Engineer: What surface does this 76-residue minibinder cover on its target, a type II toxin-antitoxin HicA family toxin from Limisphaerales?

Target: MPRPHKADDVFRILREHDARFMIFTNRGKGSHRMVFHPDVQGQRRSFPLPYHRGREIQRGLLKALIRRFDLPANLFD

Starting binder: GKINKKDADELIKKAKKLPGVEFFEPVGIYIPPGVESKKTLNAIKKIIEKSKFRIALVSRQVEDGKESYFLPLKPK

This is the structural model for those sequences.
């Protein structure tokens, strides 16, 4: 079961797991970050993650990150 | 290569005329899922070719039969 995490904690956990993760900041009025990895089973993957300072990332989004990047199921526990 | 803000702004000015395109720092372009997303990708490639940037990588995803793309860029 994923524990609660704010977006910046999610980014830290991802990069500690795999330093190849890159986080791009939305330019202008956007409220999300682009999570990017160059090699998930030979494929480049990205995921637009909502970014609201002070708010925790919904558990469903954490599970979607796990699926998109083929991450360990317990990465956010 | 340091990203030149003027060059990025010129690219964005041209590219923001395309439907739904979003921009990311230092320089990245996102094309959200849509039935016209491939057409938008082809148009954005032409705009990037005339800019001071190159496409470093293309990330493609398909959700519910609609494609999205993320294009991290680098200076030429």
């Amino acid at each position: 079961m994923p524990r609660p995490h704010k977006a910046d904690d999610v980014f830290r956990i991802l990069r500690e797991h795999d330093a190849r993760f890159m986080i791009f900041t939305n330019r202008g009025k956007g409220s999300h970050r682009m999570v990017f990895h160059p090699d998930v089973q030979g494929q480049r993957r990205s995921f637009p993650l909502p970014y609201h300072r002070g708010r925790e990332i919904q558990r469903g989004l954490l599970k979607a990150l796990i699926r998109r990047f083929d991450l360990p199921a317990n990465l956010f526990d | 290569g340091k990203i030149n803000k003027k060059d990025a702004d010129e690219l964005i000015k041209k590219a923001k005329k395309l439907p739904g395109v979003e921009f990311f720092e230092p320089v990245g372009i996102y094309i959200p899922p849509g039935v016209e997303s491939k057409k938008t990708l082809n148009a954005i490639k032409k705009i990037i070719e005339k800019s001071k940037f190159r496409i470093a990588l293309v990330s493609r995803q398909v959700e519910d039969g609609k494609e999205s793309y993320f294009l991290p860029l680098k200076p030429k």

Analyst: Mostly β-strands, where target F24, M34 and F36 form a hydrophobic patch, with target R27, R44, R45 and R68 around it. Every structure and binding outcome here is computed rather than measured.

Engineer: The first step is S59N, in binder strand 3. Would it beat the parent, our best design so far?

Analyst: Probably not; it is predicted to fall short. The serine fits against target F36, R44 and R45 and hydrogen-bonds to S46. The variant has no reliable placement, perhaps because asparagine needs more room.

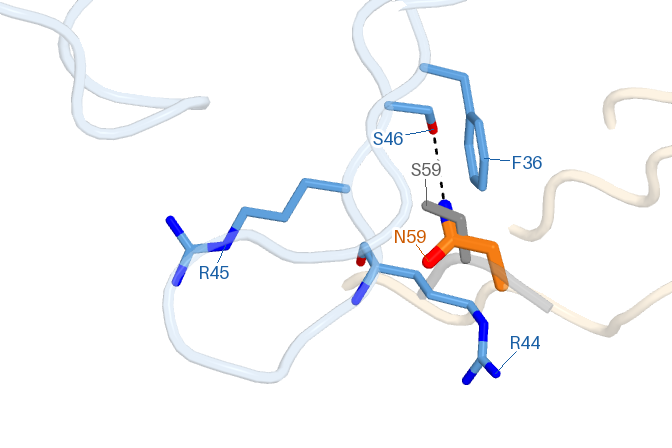
S59N beside target F36, R44, R45 and S46, with the old side chain gray, the new one orange and target residues blue. In every panel, a dashed line is a polar contact in that particular model; some don't hold up in repeat predictions, and the text doesn't count them.

Engineer: Which way does F23Y, in strand 1, move binding?

Analyst: Neither way, in the prediction. Both rings lie against target R27, and the backbone hydrogen bond to it stays. Binder Q61 stops packing against target S46, at no evident cost.

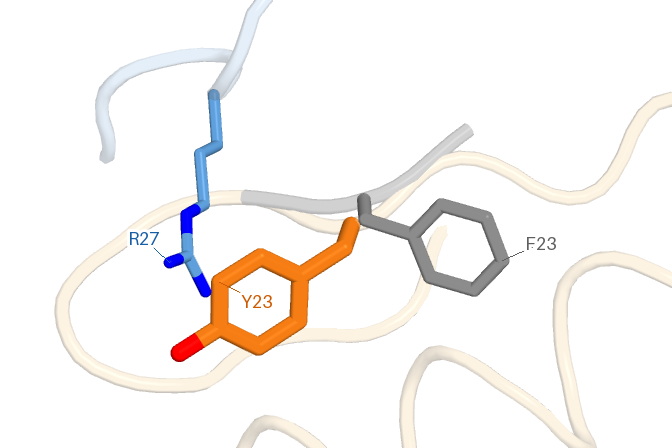
F23Y beside target R27.

Engineer: Weaker or stronger with E25I, on the same strand?

Analyst: Predicted weaker. The glutamate rests against target R27 while its backbone pairs with target T25. With isoleucine, the docking becomes uncertain. An acid may simply suit that arginine better.

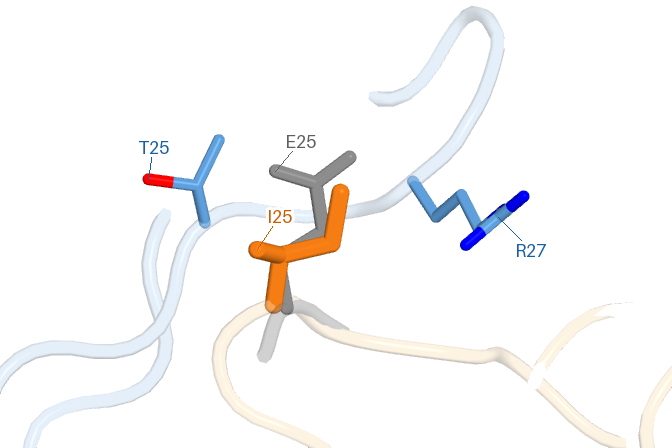
E25I beside target T25 and R27.

Engineer: Does Q61E, in strand 3, outperform the parent?

Analyst: Yes, by a large predicted margin, so it becomes the parent. Glutamine hydrogen-bonds to target S46 and touches it and R68. Glutamate bonds to the S46 backbone and forms salt bridges with target R45 and R68, which likely outweigh binder F70 losing contact with S46.

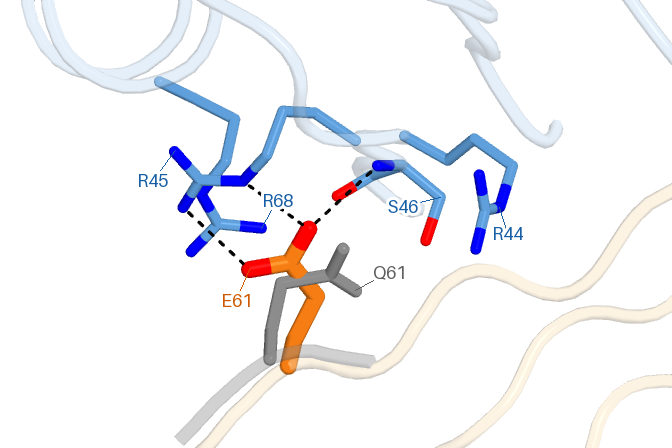
Q61E among target R44, R45, S46 and R68.

Engineer: Would S37N, in helix 2, beat this new parent?

Analyst: Probably not; modelled binding drops. Neither residue holds a steady contact with the target, so the contacts don't explain it.

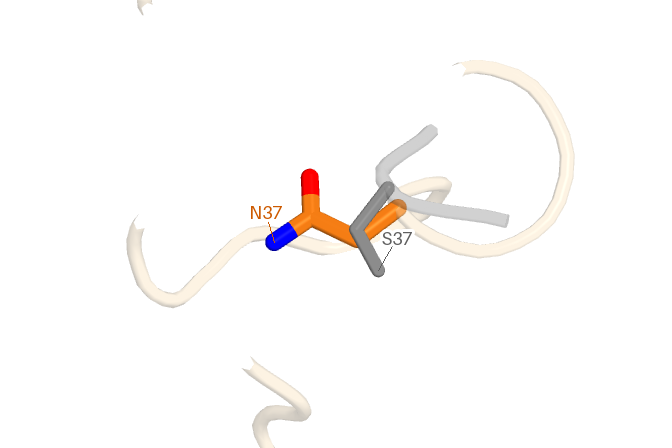
S37N, with no target residue close enough to draw.

Engineer: What direction for Y30L, in strand 2?

Analyst: Steeply downward, as predicted binding goes. The tyrosine lies on target M34, and the leucine variant has no dependable pose. Methionine sulfur often favors aromatic rings, which leucine may replace poorly.

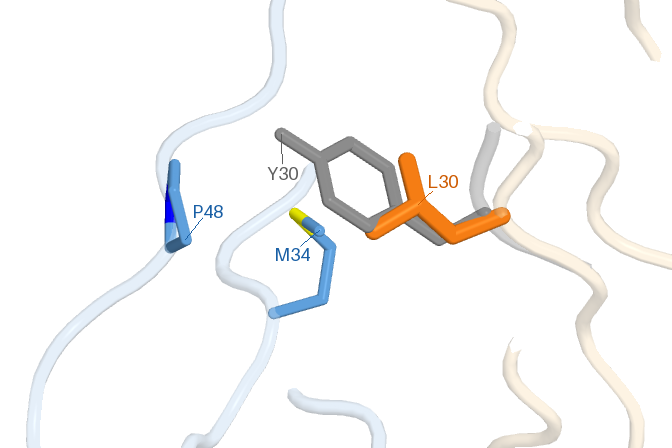
Y30L beside target M34 and P48.

Engineer: Weaker or stronger with F23E?

Analyst: Computed to be weaker. The backbone bond and packing with target R27 persist, and binder E25 even gains a salt bridge to it. Since tyrosine is tolerated, I infer that a ring matters here, against the arginine or within the binder's fold.

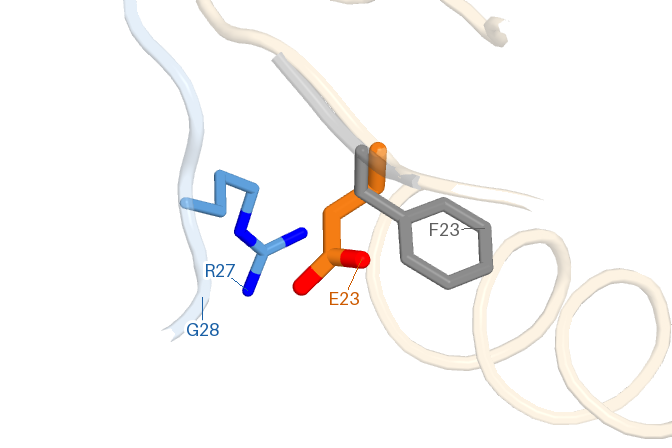
F23E beside target R27 and G28.

Engineer: Is F24V, in binder strand 1, better than the parent?

Analyst: No, it is predicted to be far worse. This ring touches target F24, T25, N26, H32, R33 and M34. Valine probably cannot fill that space, and no convincing complex emerges.

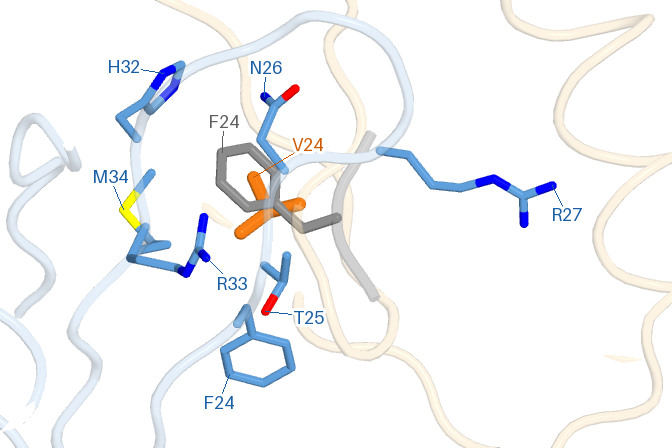
F24V, laid onto the parent's pose, among target F24, T25, N26, R27, H32, R33 and M34.

Engineer: If P72V were built, in strand 4, would it bind better?

Analyst: Most likely, with a large predicted gain, and it is carried forward alongside Q61E. Both side chains sit on target F24 and F36, and binder F24 loses its contact with target H32, so the contacts don't explain the gain. Valine generally suits a strand better than proline, which may help.

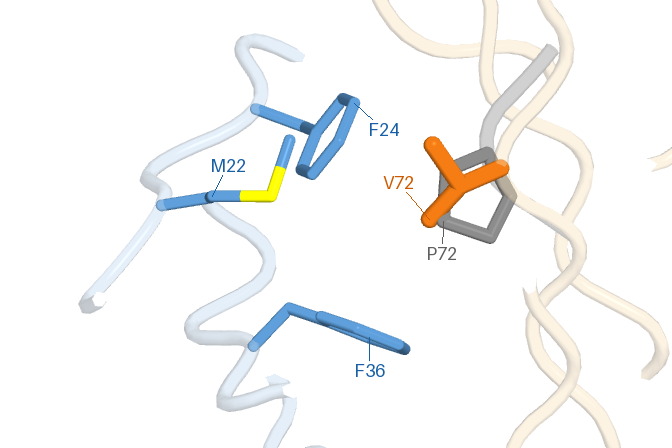
P72V beside target M22, F24 and F36.

Engineer: Which way does binding go with F70V, also in strand 4?

Analyst: The prediction falls sharply. Phenylalanine spans target F24, M34 and F36. The variant's position is unresolved, plausibly because valine leaves that hydrophobic patch underfilled.

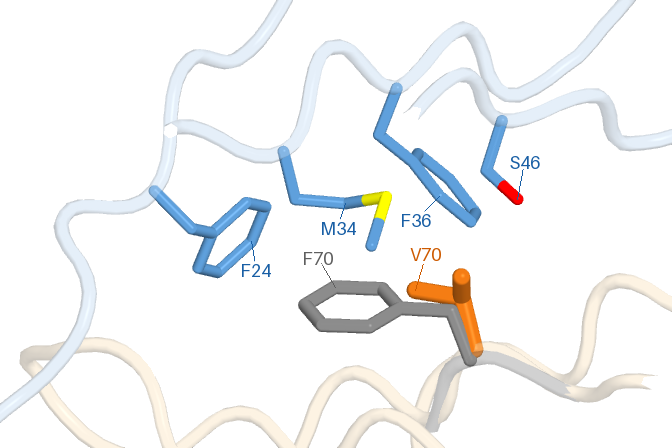
F70V, laid onto the parent's pose, near target F24, M34, F36 and S46.

Engineer: Weaker or stronger with E63H, in strand 3?

Analyst: Neither is expected. The glutamate forms a salt bridge with target R68 in the starting design, but only grazes it in this parent, so there seems little to lose. Histidine makes no lasting contact, while binder E22 and F24 regain contact with target H32.

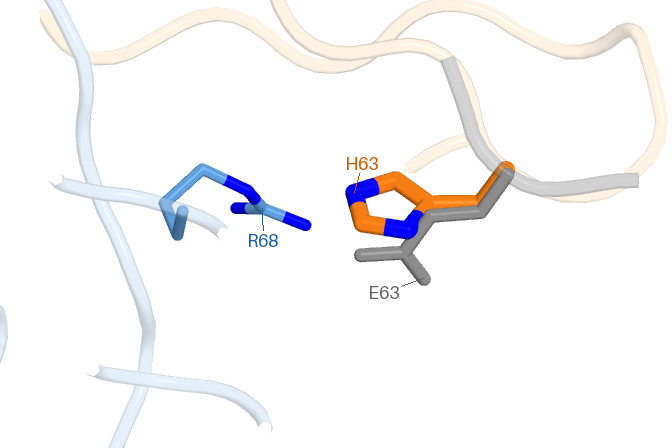
E63H near target R68.

Engineer: Does reverting position 61, with E61Q, improve on the parent?

Analyst: No, predicted binding declines. Glutamine still lies against target R45 and R68 and hydrogen-bonds to S46, but both salt bridges go. The residues are similar in size, which points to charge as glutamate's advantage.

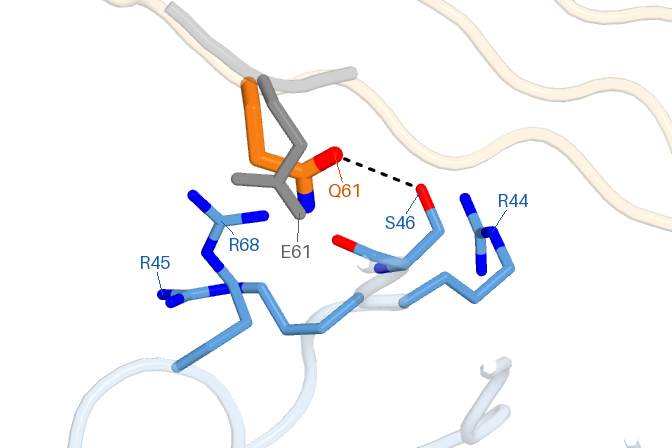
E61Q among target R44, R45, S46 and R68.

Engineer: Would F24I in the binder come out ahead?

Analyst: Probably not; it is predicted to trail badly. The ring's contacts with target F24, T25, N26, R33 and M34 give way to an uncertain pose. Isoleucine is larger than valine, but apparently still no substitute for a broad, flat ring.

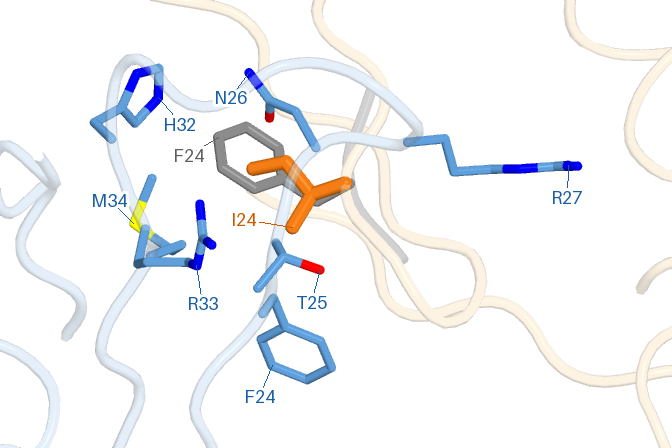
F24I among target F24, T25, N26, R27, H32, R33 and M34.

Engineer: And the direction for F24V, now that the parent carries V72?

Analyst: Far downward again in the prediction. The ring that reaches from target F24 to M34 is gone, and the binder has no trustworthy placement. V72 does not compensate.

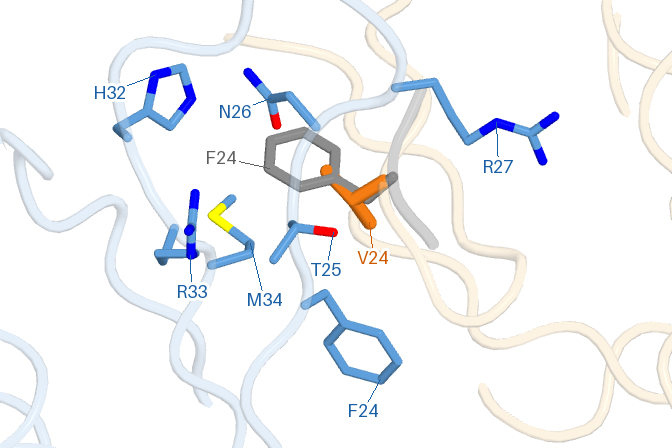
F24V among target F24, T25, N26, R27, H32, R33 and M34.

Engineer: Weaker or stronger with P26E, in the loop after strand 1?

Analyst: Neither; they are modelled as level. Proline rests on target F24, whereas glutamate only brushes it, and binder F24 recovers contact with target H32. The proline's packing seems dispensable.

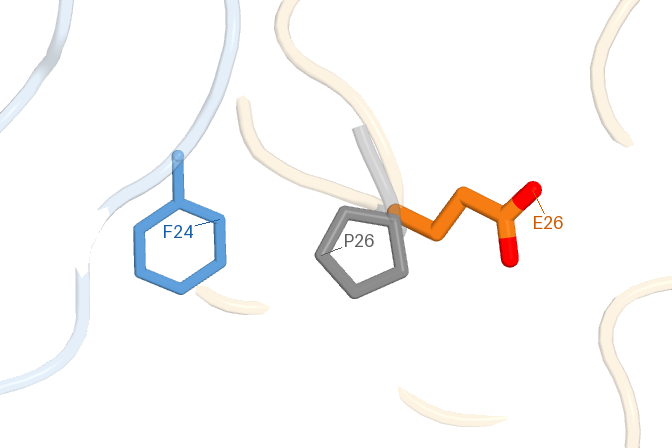
P26E beside target F24.

Engineer: Does S59Y outperform the parent?

Analyst: No, the predicted loss is large. Serine nestles among target F36, R44 and R45, bonding to S46, while tyrosine yields no credible docking. Together with asparagine, this suggests a tight space where more bulk hurts more.

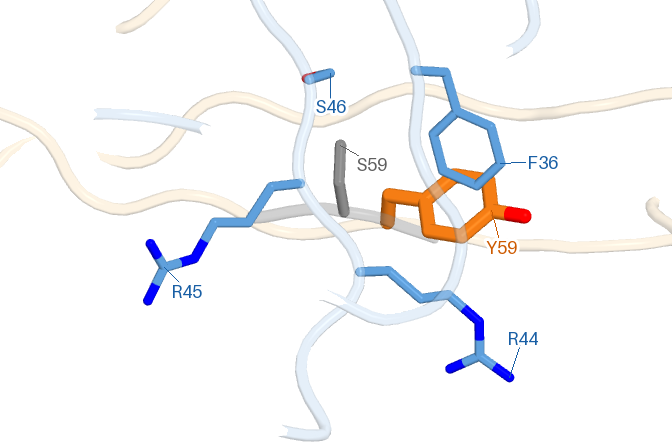
S59Y beside target F36, R44, R45 and S46.

Engineer: Would Y30F bind better?

Analyst: Probably not; they are predicted to be even. Both rings lie on target M34. Given the leucine result, the ring seems to matter and the hydroxyl does not.

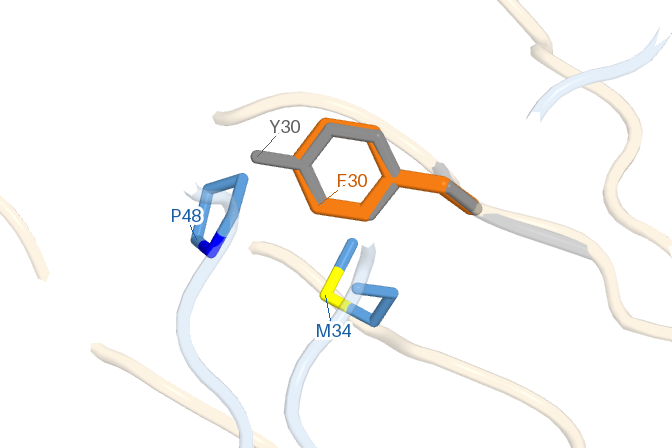
Y30F beside target M34 and P48.

Engineer: Which direction for F70I?

Analyst: Computed binding goes a long way down. As with valine, the model cannot settle on a pose. Covering target F24, M34 and F36 together seems to take phenylalanine's reach and shape.

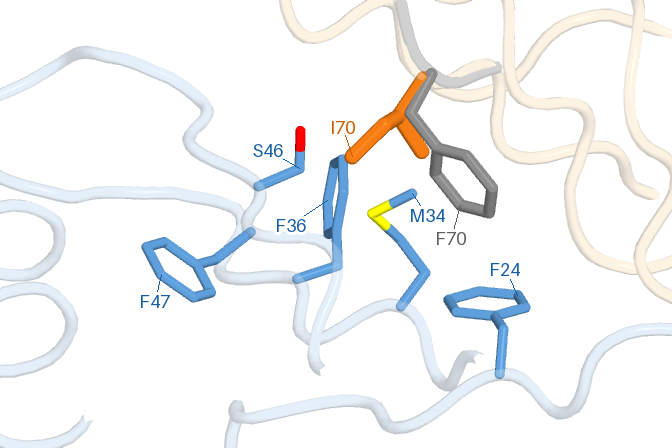
F70I, laid onto the parent's pose, near target F24, M34, F36, S46 and F47.

Engineer: Weaker or stronger with E61R?

Analyst: Much weaker, by prediction. The salt bridges to target R45 and R68 and the bond to S46 vanish, and the new positive charge sits near R68, probably repelling it. Binder V58 also loses its backbone hydrogen bond to target R44.

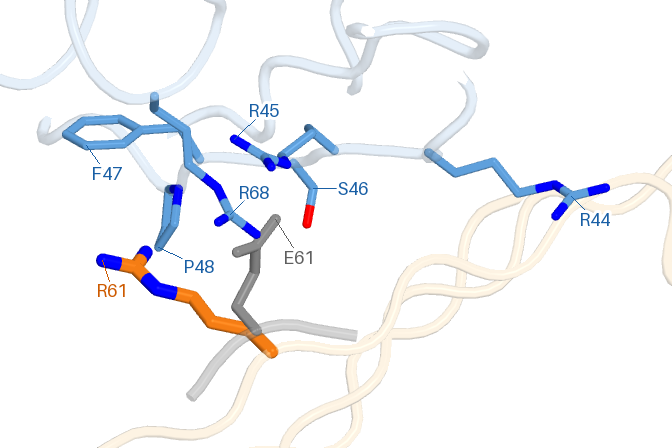
E61R among target R44, R45, S46, F47, P48 and R68.

Engineer: Which design is best overall?

Analyst: The one with Q61E and P72V, predicted to bind far better than the start, with a confidently modelled interface.

Final binder: GKINKKDADELIKKAKKLPGVEFFEPVGIYIPPGVESKKTLNAIKKIIEKSKFRIALVSREVEDGKESYFLVLKPK

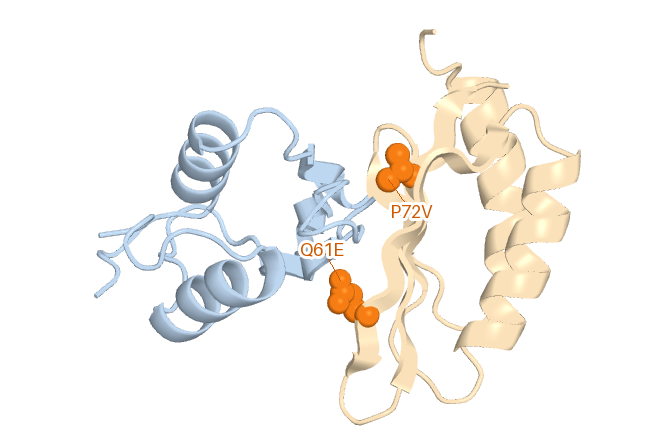
The final complex, target pale blue and binder pale orange, with the changed side chains as orange spheres.

Engineer: So what does this target want from a binder?

Analyst: The predictions favor aromatic rings at binder 24, 30 and 70, over the target's hydrophobic patch, with valine at 72 beside them. They favor a small serine at 59 and a glutamate at 61, bridging target R45 and R68. Next to target R27, where binder strand 1 pairs with the target's backbone, they favor a ring at 23 and glutamate over isoleucine at 25. Binder 26 and 63 tolerate the changes tried.

They argue against swapping those rings for smaller side chains, enlarging 59, putting asparagine at 37, and neutralizing or, above all, reversing the charge at 61.